# Substitutions in a nanobody against an S4 domain protein

Target, an RNA-binding S4 domain-containing protein: METPDKCRIDKWLWAVRLFKTRSVAAEAVSSGKVKVDGDNVKSAYLLTVGRTVTIRKGPVTYTYLVKGLIEKRVGAPIAVTMYDDQTPEDELLKLQVKELLPTAFRPRGTGRPTKKERRDIDRYRGSE

Starting nanobody (VHH): EVQLVESGGGLVQAGGSLRLSCVASGIISSNSALAWYRQPPGNERDWVATIFLGNTAYADSVKGRFTVSRDNAKNTLYLQMNSLEPEDTATYYCWDHERDIWGQGTLVTVSS

In silico complex, binder last:
Amino acid sequence: METPDKCRIDKWLWAVRLFKTRSVAAEAVSSGKVKVDGDNVKSAYLLTVGRTVTIRKGPVTYTYLVKGLIEKRVGAPIAVTMYDDQTPEDELLKLQVKELLPTAFRPRGTGRPTKKERRDIDRYRGSE
Amino acid sequence: EVQLVESGGGLVQAGGSLRLSCVASGIISSNSALAWYRQPPGNERDWVATIFLGNTAYADSVKGRFTVSRDNAKNTLYLQMNSLEPEDTATYYCWDHERDIWGQGTLVTVSS
């Protein structure tokens, strides 16, 4: 029927594929890498259509106008209808951009990670 | 069982325009995403445009030249293609996300 009037920002970020997991999205919000209309918000902030979401990733700040709200993760061709990418060209030039953000975000278990830092020392190894 | 049938393809000179139609044999939910894909000769099927919940999105290669729209009363999805280039030559398919069904395609050939 109708879409929700409000959606938690951490859920929305995951649903529209701007982050691979809800946990990573929530962490980015809590750490101030994600802002709404220029302000820090909590990961449970209730997002509405028309807000501007910014995401800092390295030296680049990406800017997205919220066009629609969904609470379930969808494929990329559908997800991109939910926002308008308004990142200034000057921001993209900071990277001599060869990577686009909707797809290959920093390897999170797929690319060849330096397994060292992703290698959480298994608690079970120490407690077994 | 809902079926999708594309039409409107043909031969057009570069710089020209075509409008494709995709007619559904039954009602398509207003909550379903509808999309156009295209398959250039000898290549994989590529995403072109999506319409979902009144919002649209386009592949970079067609942005500004193509417009997707739908008419819910007619169960029809449209693709208006302007400023066509030879690289737009492909078989164009429509897709209904909710049912995961495809049309049989309509061929567009853009000559220089």
């Amino acid at each position: 029927m109708e879409t929700p009037d409000k959606c938690r920002i951490d859920k929305w970020l995951w649903a529209v594929r701007l982050f691979k997991t809800r946990s990573v999205a929530a962490e980015a919000v809590s750490s101030g890498k994600v802002k709404v209309d220029g302000d820090n918000v909590k990961s449970a902030y209730l997002l509405t259509v028309g807000r501007t979401v910014t995401i800092r990733k390295g030296p680049v700040t990406y800017t997205y106008l919220v066009k629609g709200l969904i609470e379930k993760r969808v494929g990329a061709p559908i997800a991109v209808t939910m926002y308008d990418d308004q990142t200034p060209e000057d921001e993209l030039l900071k990277l001599q951009v060869k990577e686009l953000l909707p797809t290959a975000f920093r390897p999170r278990g797929t690319g060849r990670p330096t397994k060292k830092e992703r290698r959480d020392i298994d608690r079970y190894r120490g407690s077994e | 069982e809902v079926q999708l049938v594309e039409s409107g393809g043909g031969l057009v000179q570069a710089g020209g325009s075509l409008r494709l139609s995709c007619v559904a044999s039954g009602i398509i939910s207003s909550n379903s995403a509808l999309a156009w894909y295209r398959q250039p000769p000898g290549n994989e099927r590529d995403w072109v445009a999506t319409i979902f919940l009144g919002n649209t999105a386009y592949a970079d290669s067609v942005k500004g030249r193509f417009t997707v729209s739908r008419d819910n009363a007619k169960n029809t999805l449209y693709l208006q293609m302007n400023s066509l280039e030879p690289e737009d030559t492909a078989t164009y398919y429509c897709w209904d996300h909710e049912r995961d069904i495809w049309g049989q395609g309509t061929l567009v050939t853009v000559s220089s």

The site comprised a helical patch of the target (P77, I78, V80, T81, M82) and nearby loop residues, including K67 and I70. The nanobody approached mainly through CDR2, supported by A33 in CDR1, framework W47, and W95 and H97 in CDR3. Numbering runs sequentially along each chain rather than following an antibody scheme.

All structures were modeled, and every statement about binding is a prediction drawn from the modeled interface, not a measurement. Each variant was built on and compared with the incumbent, the best design up to that point. Substitutions always refer to the nanobody.

## L53A

L53, in CDR2, lay against target T3 and M82. Alanine left predicted binding essentially unchanged, and the incumbent stayed.

A53 only grazed T3. The pose shifted: nanobody F52 gained target M1 and T3 but lost T81, H97 reached M1, and W95 left I78. These gains and losses may have canceled.

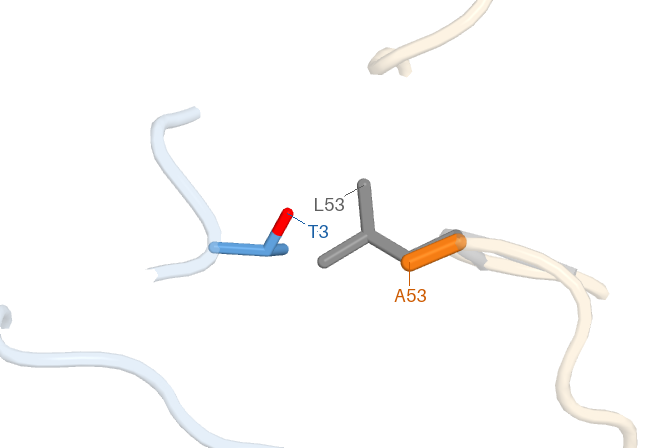
L53A beside target T3, with the old side chain gray, the new one orange and target residues blue. Each close-up shows one of several predicted models, with close polar atoms joined by dashes; the discussion ignores those that don't recur across predictions.

## F52L + T56R

In CDR2, F52 spanned target I70, I78, T81 and M82, while the backbone of T56 hydrogen-bonded to target K67. The pair came out far behind in the prediction.

No reliable pose emerged. Leucine may have covered too little surface, or arginine may have been unwelcome near the positive lysine.

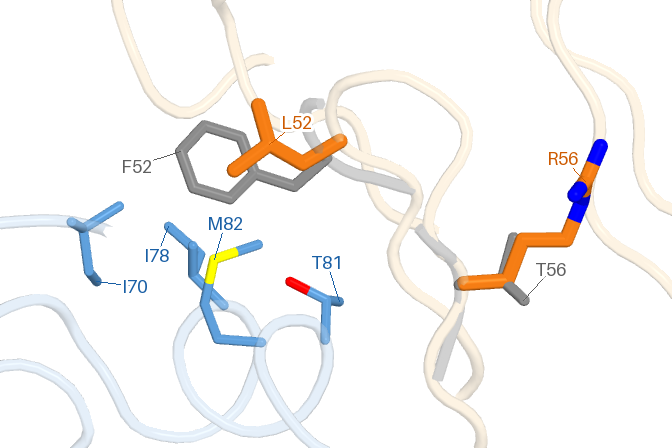
F52L + T56R overlaid on the earlier pose, with target I70, I78, T81 and M82.

## T50S

T50, in CDR2, hydrogen-bonded to the backbone of target P77 and packed against P77, I78 and T81. Serine was predicted to improve binding and was carried forward.

S50 kept the hydrogen bond but lost the packing. Nanobody W95 gained target P77, while H97 reached V74 and bonded to the G75 backbone. Removing a methyl group perhaps let CDR3 settle closer.

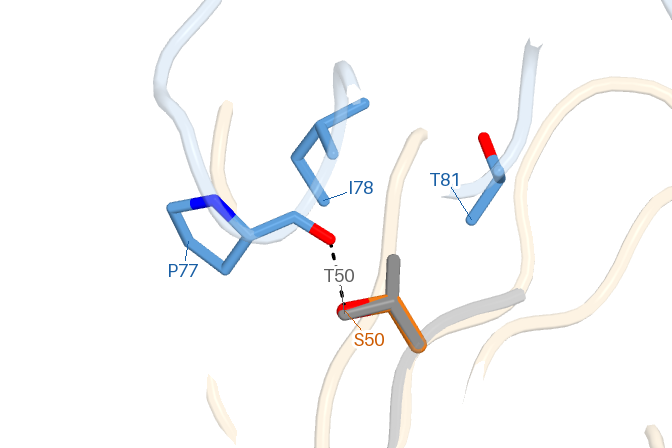
T50S with target P77, I78 and T81.

## N55V + H97Y

N55, in CDR2, bonded to the target K67 backbone and touched K67, T81 and M82. H97 contacted target V74, G75 and I78. Predicted binding was severely impaired.

The complex could not be placed with confidence. Valine has no side-chain hydrogen-bonding group and tyrosine is larger than histidine, so either could have been responsible.

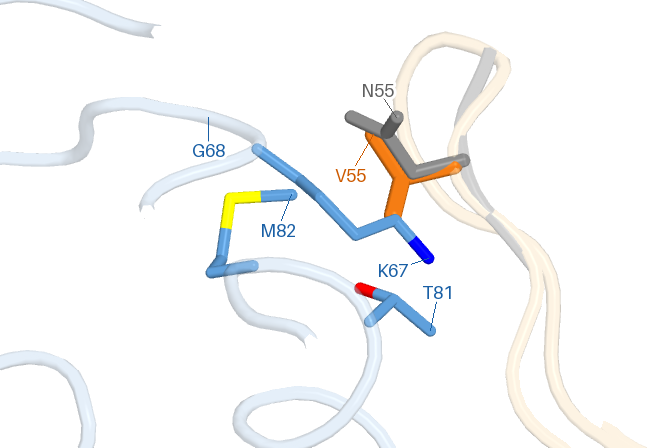
N55V overlaid on the earlier pose, with target K67, G68, T81 and M82.

## S50I

S50 held the hydrogen bond to the target P77 backbone. Isoleucine fell far behind in the prediction and gave no dependable pose.

It probably both crowded the helix and deprived the backbone of a polar partner.

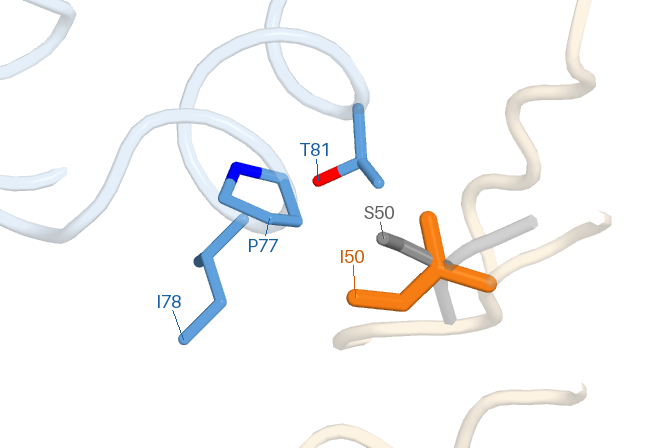
S50I with target P77, I78 and T81.

## F52N

F52 still covered target I70, I78, T81 and M82. Asparagine was predicted to impair binding greatly, leaving the pose uncertain.

A small polar amide was presumably a poor replacement for a ring on this largely hydrophobic patch.

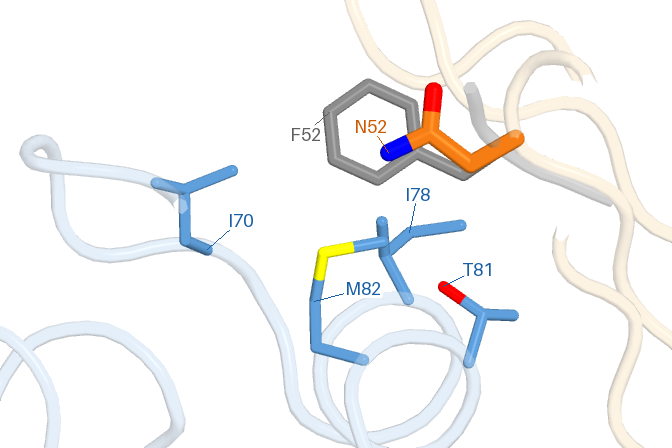
F52N overlaid on the earlier pose, with target I70, I78, T81 and M82.

## L53A + W95Y

L53 touched target T3 and M82, and W95 rested on target P77 and I78. Together the substitutions came out ahead in the prediction, and both joined the incumbent.

A53 brushed T3, and Y95 made no stable target contact. As the pose shifted, nanobody N31 lost target M1, F52 lost T81 and H97 lost V74. These losses do not explain the gain. L53A had been neutral alone, which hints at a role for W95Y, but that earlier comparison lacked S50.

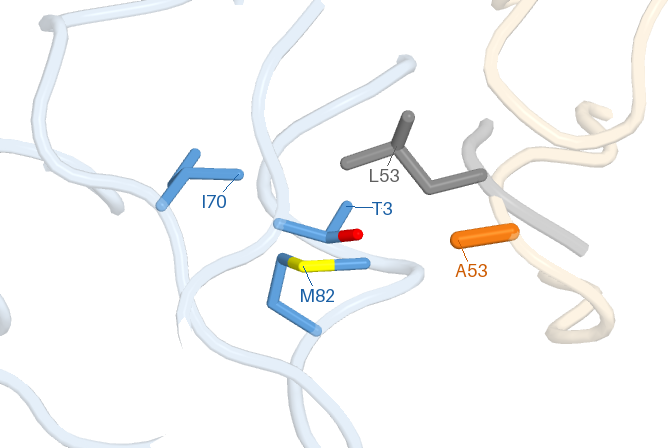
L53A with target T3, I70 and M82.

## S50V + H97S

S50 bonded to the target P77 backbone, and H97 packed against target I78. The prediction put this variant far behind, with no trustworthy pose.

Valine removed the hydroxyl at 50, while serine shortened the reach of position 97. Either loss could have mattered.

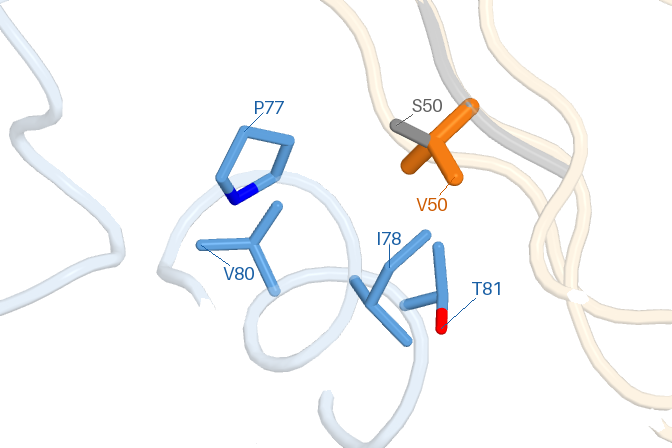
S50V overlaid on the earlier pose, with target P77, I78, V80 and T81.

## N55Y + T56I

N55 and T56 both hydrogen-bonded to target K67, and N55 also packed against K67 and T81. A large loss of binding was predicted.

No pose was well supported. Because T56 bonded through its backbone, the bulky replacement of N55 is the likelier cause, though it was not isolated.

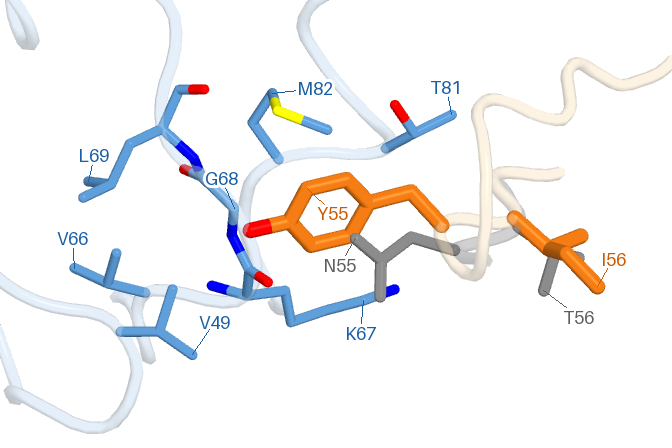
N55Y + T56I overlaid on the earlier pose, near target K67, G68, T81 and M82.

## S50T + A57G

S50 bonded to the target P77 backbone, and A57, in CDR2, sat against target V80 and T81. This pair was predicted to improve binding and became the incumbent.

The restored threonine kept the bond and again packed against P77 and T81, while G57 barely reached V80 and T81. Glycine may have made room for threonine's methyl group. Serine had been preferred earlier, so the choice at 50 seemed to depend on its surroundings.

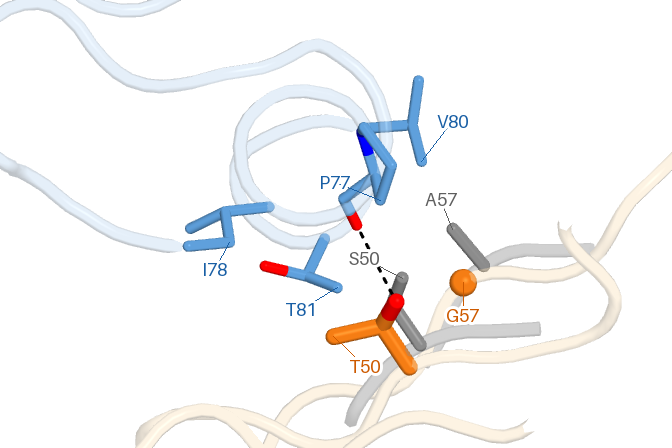
S50T + A57G with target P77, I78, V80 and T81.

## N31M + G57F

N31, in CDR1, lightly touched target M1, and G57 skimmed target V80 and T81. The variant came out far behind in the prediction.

Its placement was unresolved. A phenyl ring may not have fitted so near the helix, although methionine could also have contributed.

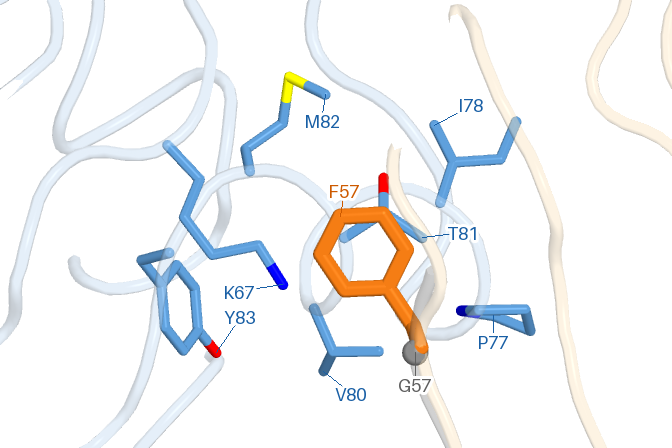
G57F overlaid on the earlier pose, near target P77, V80, T81 and M82.

## A33L + T50W

A33 touched target I78, while T50 bonded to target P77 and packed against P77 and T81. Binding was predicted to suffer badly, and no credible pose was found.

Both substitutions added bulk against the helix, and tryptophan also removed the hydroxyl. Crowding was a plausible cause.

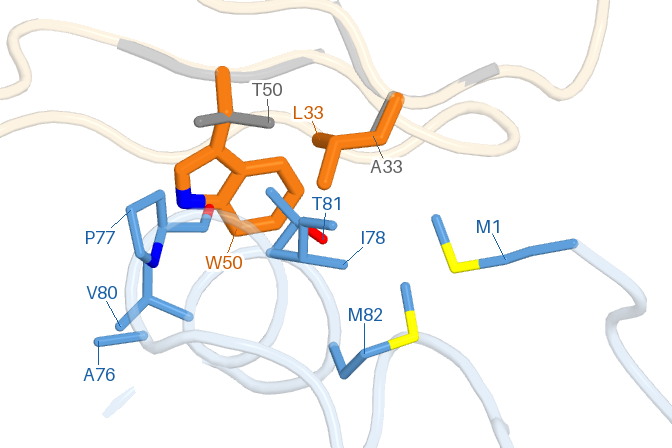
A33L + T50W overlaid on the earlier pose, near target P77, I78 and T81.

## G57V

G57 lay just within reach of target V80 and T81. Valine dropped the design far behind in the prediction, without a settled pose.

Since alanine and glycine had both been accommodated, the space probably could not take a branched side chain.

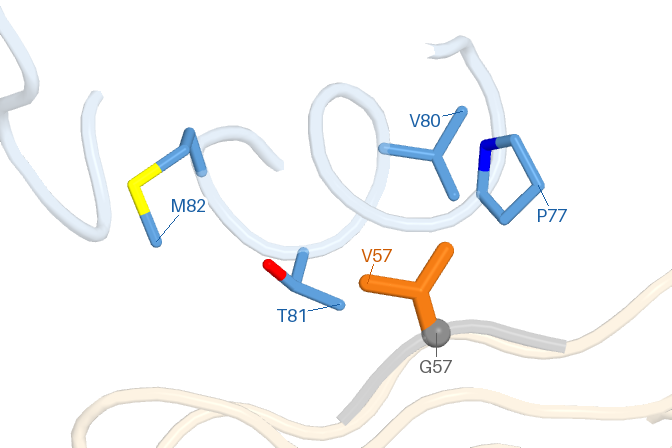
G57V overlaid on the earlier pose, with target P77, V80, T81 and M82.

## T50S + N55R

T50 and N55 bonded to the backbones of target P77 and K67, respectively, and both touched T81. The substitutions were predicted to impair binding sharply.

The pose was unreliable. Serine had been tolerated before, so suspicion falls on the long, positive arginine near K67, though serine had never been tested alone beside G57.

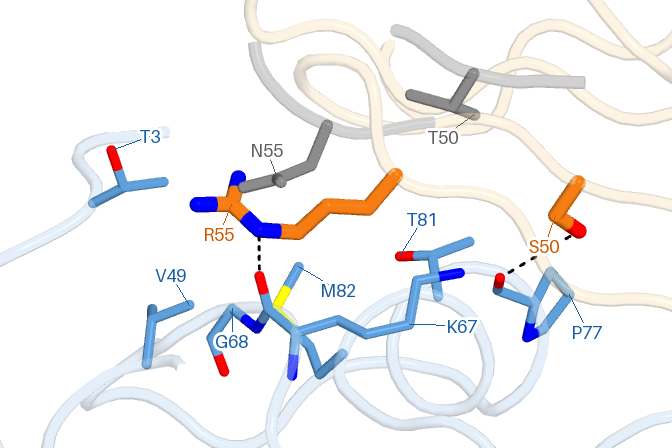
T50S + N55R near target K67, G68, P77 and T81.

## A33I + N55K

A33 contacted target I78, and N55 contacted target K67 and T81. This combination also finished far behind in the prediction, with no convincing pose.

Isoleucine may have crowded I78, or lysine may have disrupted the contact with K67.

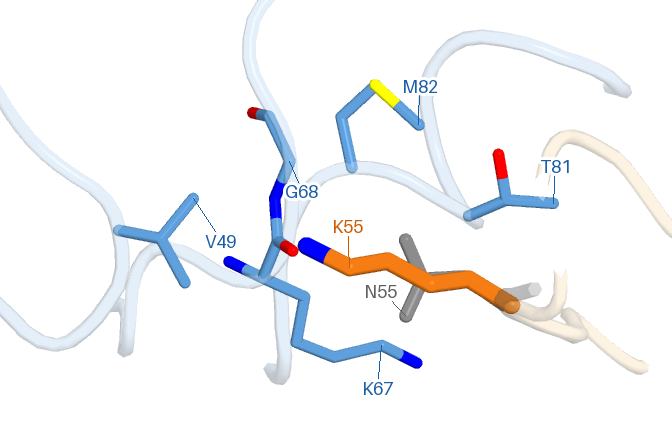
N55K overlaid on the earlier pose, near target K67, G68, T81 and M82.

## E98K

E98, in CDR3, only brushed target M1. Lysine was predicted to impair binding, though less drastically, and the incumbent stayed.

K98 had no persistent target contact, and the pose shifted so that nanobody F52 regained target T81. The contacts do not account for the loss, though the charge reversal may have mattered.

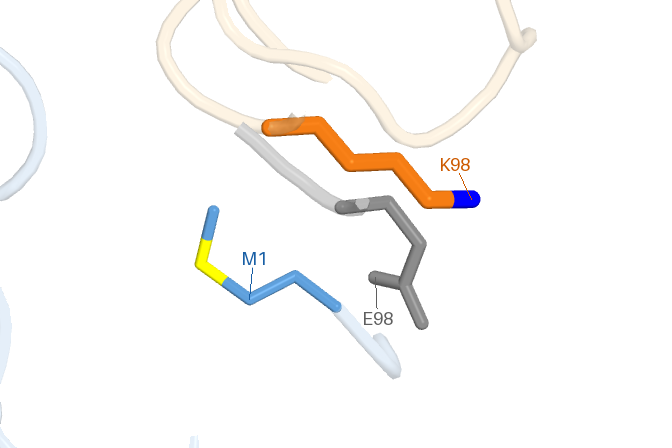
E98K with target M1.

## F52Y + E98P

F52 covered target M1, T3, I70, I78 and M82, and E98 grazed M1. The prediction placed the variant far behind.

In a shifted pose, Y52 touched only I78, T81 and M82, P98 made no lasting contact, and nanobody N55 lost its packing against target K67. The added hydroxyl may have displaced the ring, or proline may have reshaped CDR3.

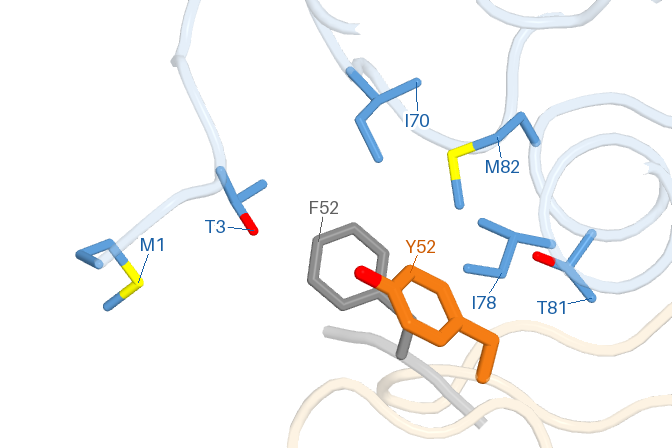
F52Y with target M1, T3, I70, I78, T81 and M82.

## The resulting design

The best design overall carried L53A + A57G + W95Y, with position 50 back at threonine. It came out far ahead of the start in the prediction, and its modeled interface was confident.

Final nanobody: EVQLVESGGGLVQAGGSLRLSCVASGIISSNSALAWYRQPPGNERDWVATIFAGNTGYADSVKGRFTVSRDNAKNTLYLQMNSLEPEDTATYYCYDHERDIWGQGTLVTVSS

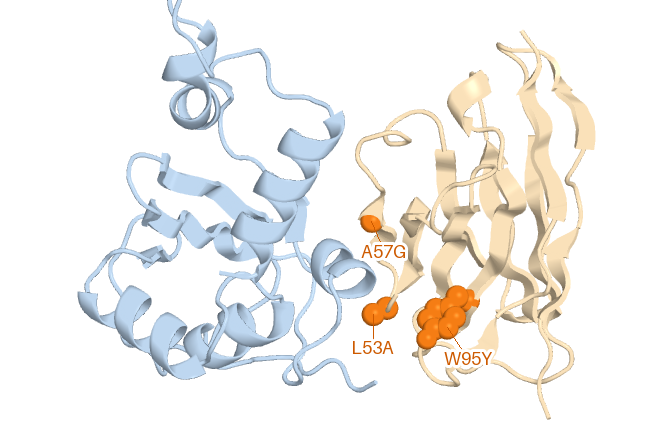
The whole final complex, with the target pale blue, the nanobody pale orange and side chains that differ from the start as orange spheres.

## What this target wants

The predictions favored a close fit to the target helix, anchored by CDR2. At nanobody position 52 they favored phenylalanine, spread across target M1, T3, I70, I78 and M82. Position 50 called for a small hydroxyl side chain, serine or threonine, bonding to the target P77 backbone. N55 and the T56 backbone held target K67, while W47 covered target P77 and V80, and A33 and H97 met target I78.

Position 57 was best kept tiny, and the large starting side chains at 53 and 95 were dispensable. The predictions argued against larger or purely hydrophobic residues at 50, valine at 57, asparagine at 52 and lysine at 98. Every variant that replaced A33, N55, T56 or H97 also fell far behind, but those substitutions came only in pairs, so the case for keeping each residue is less certain.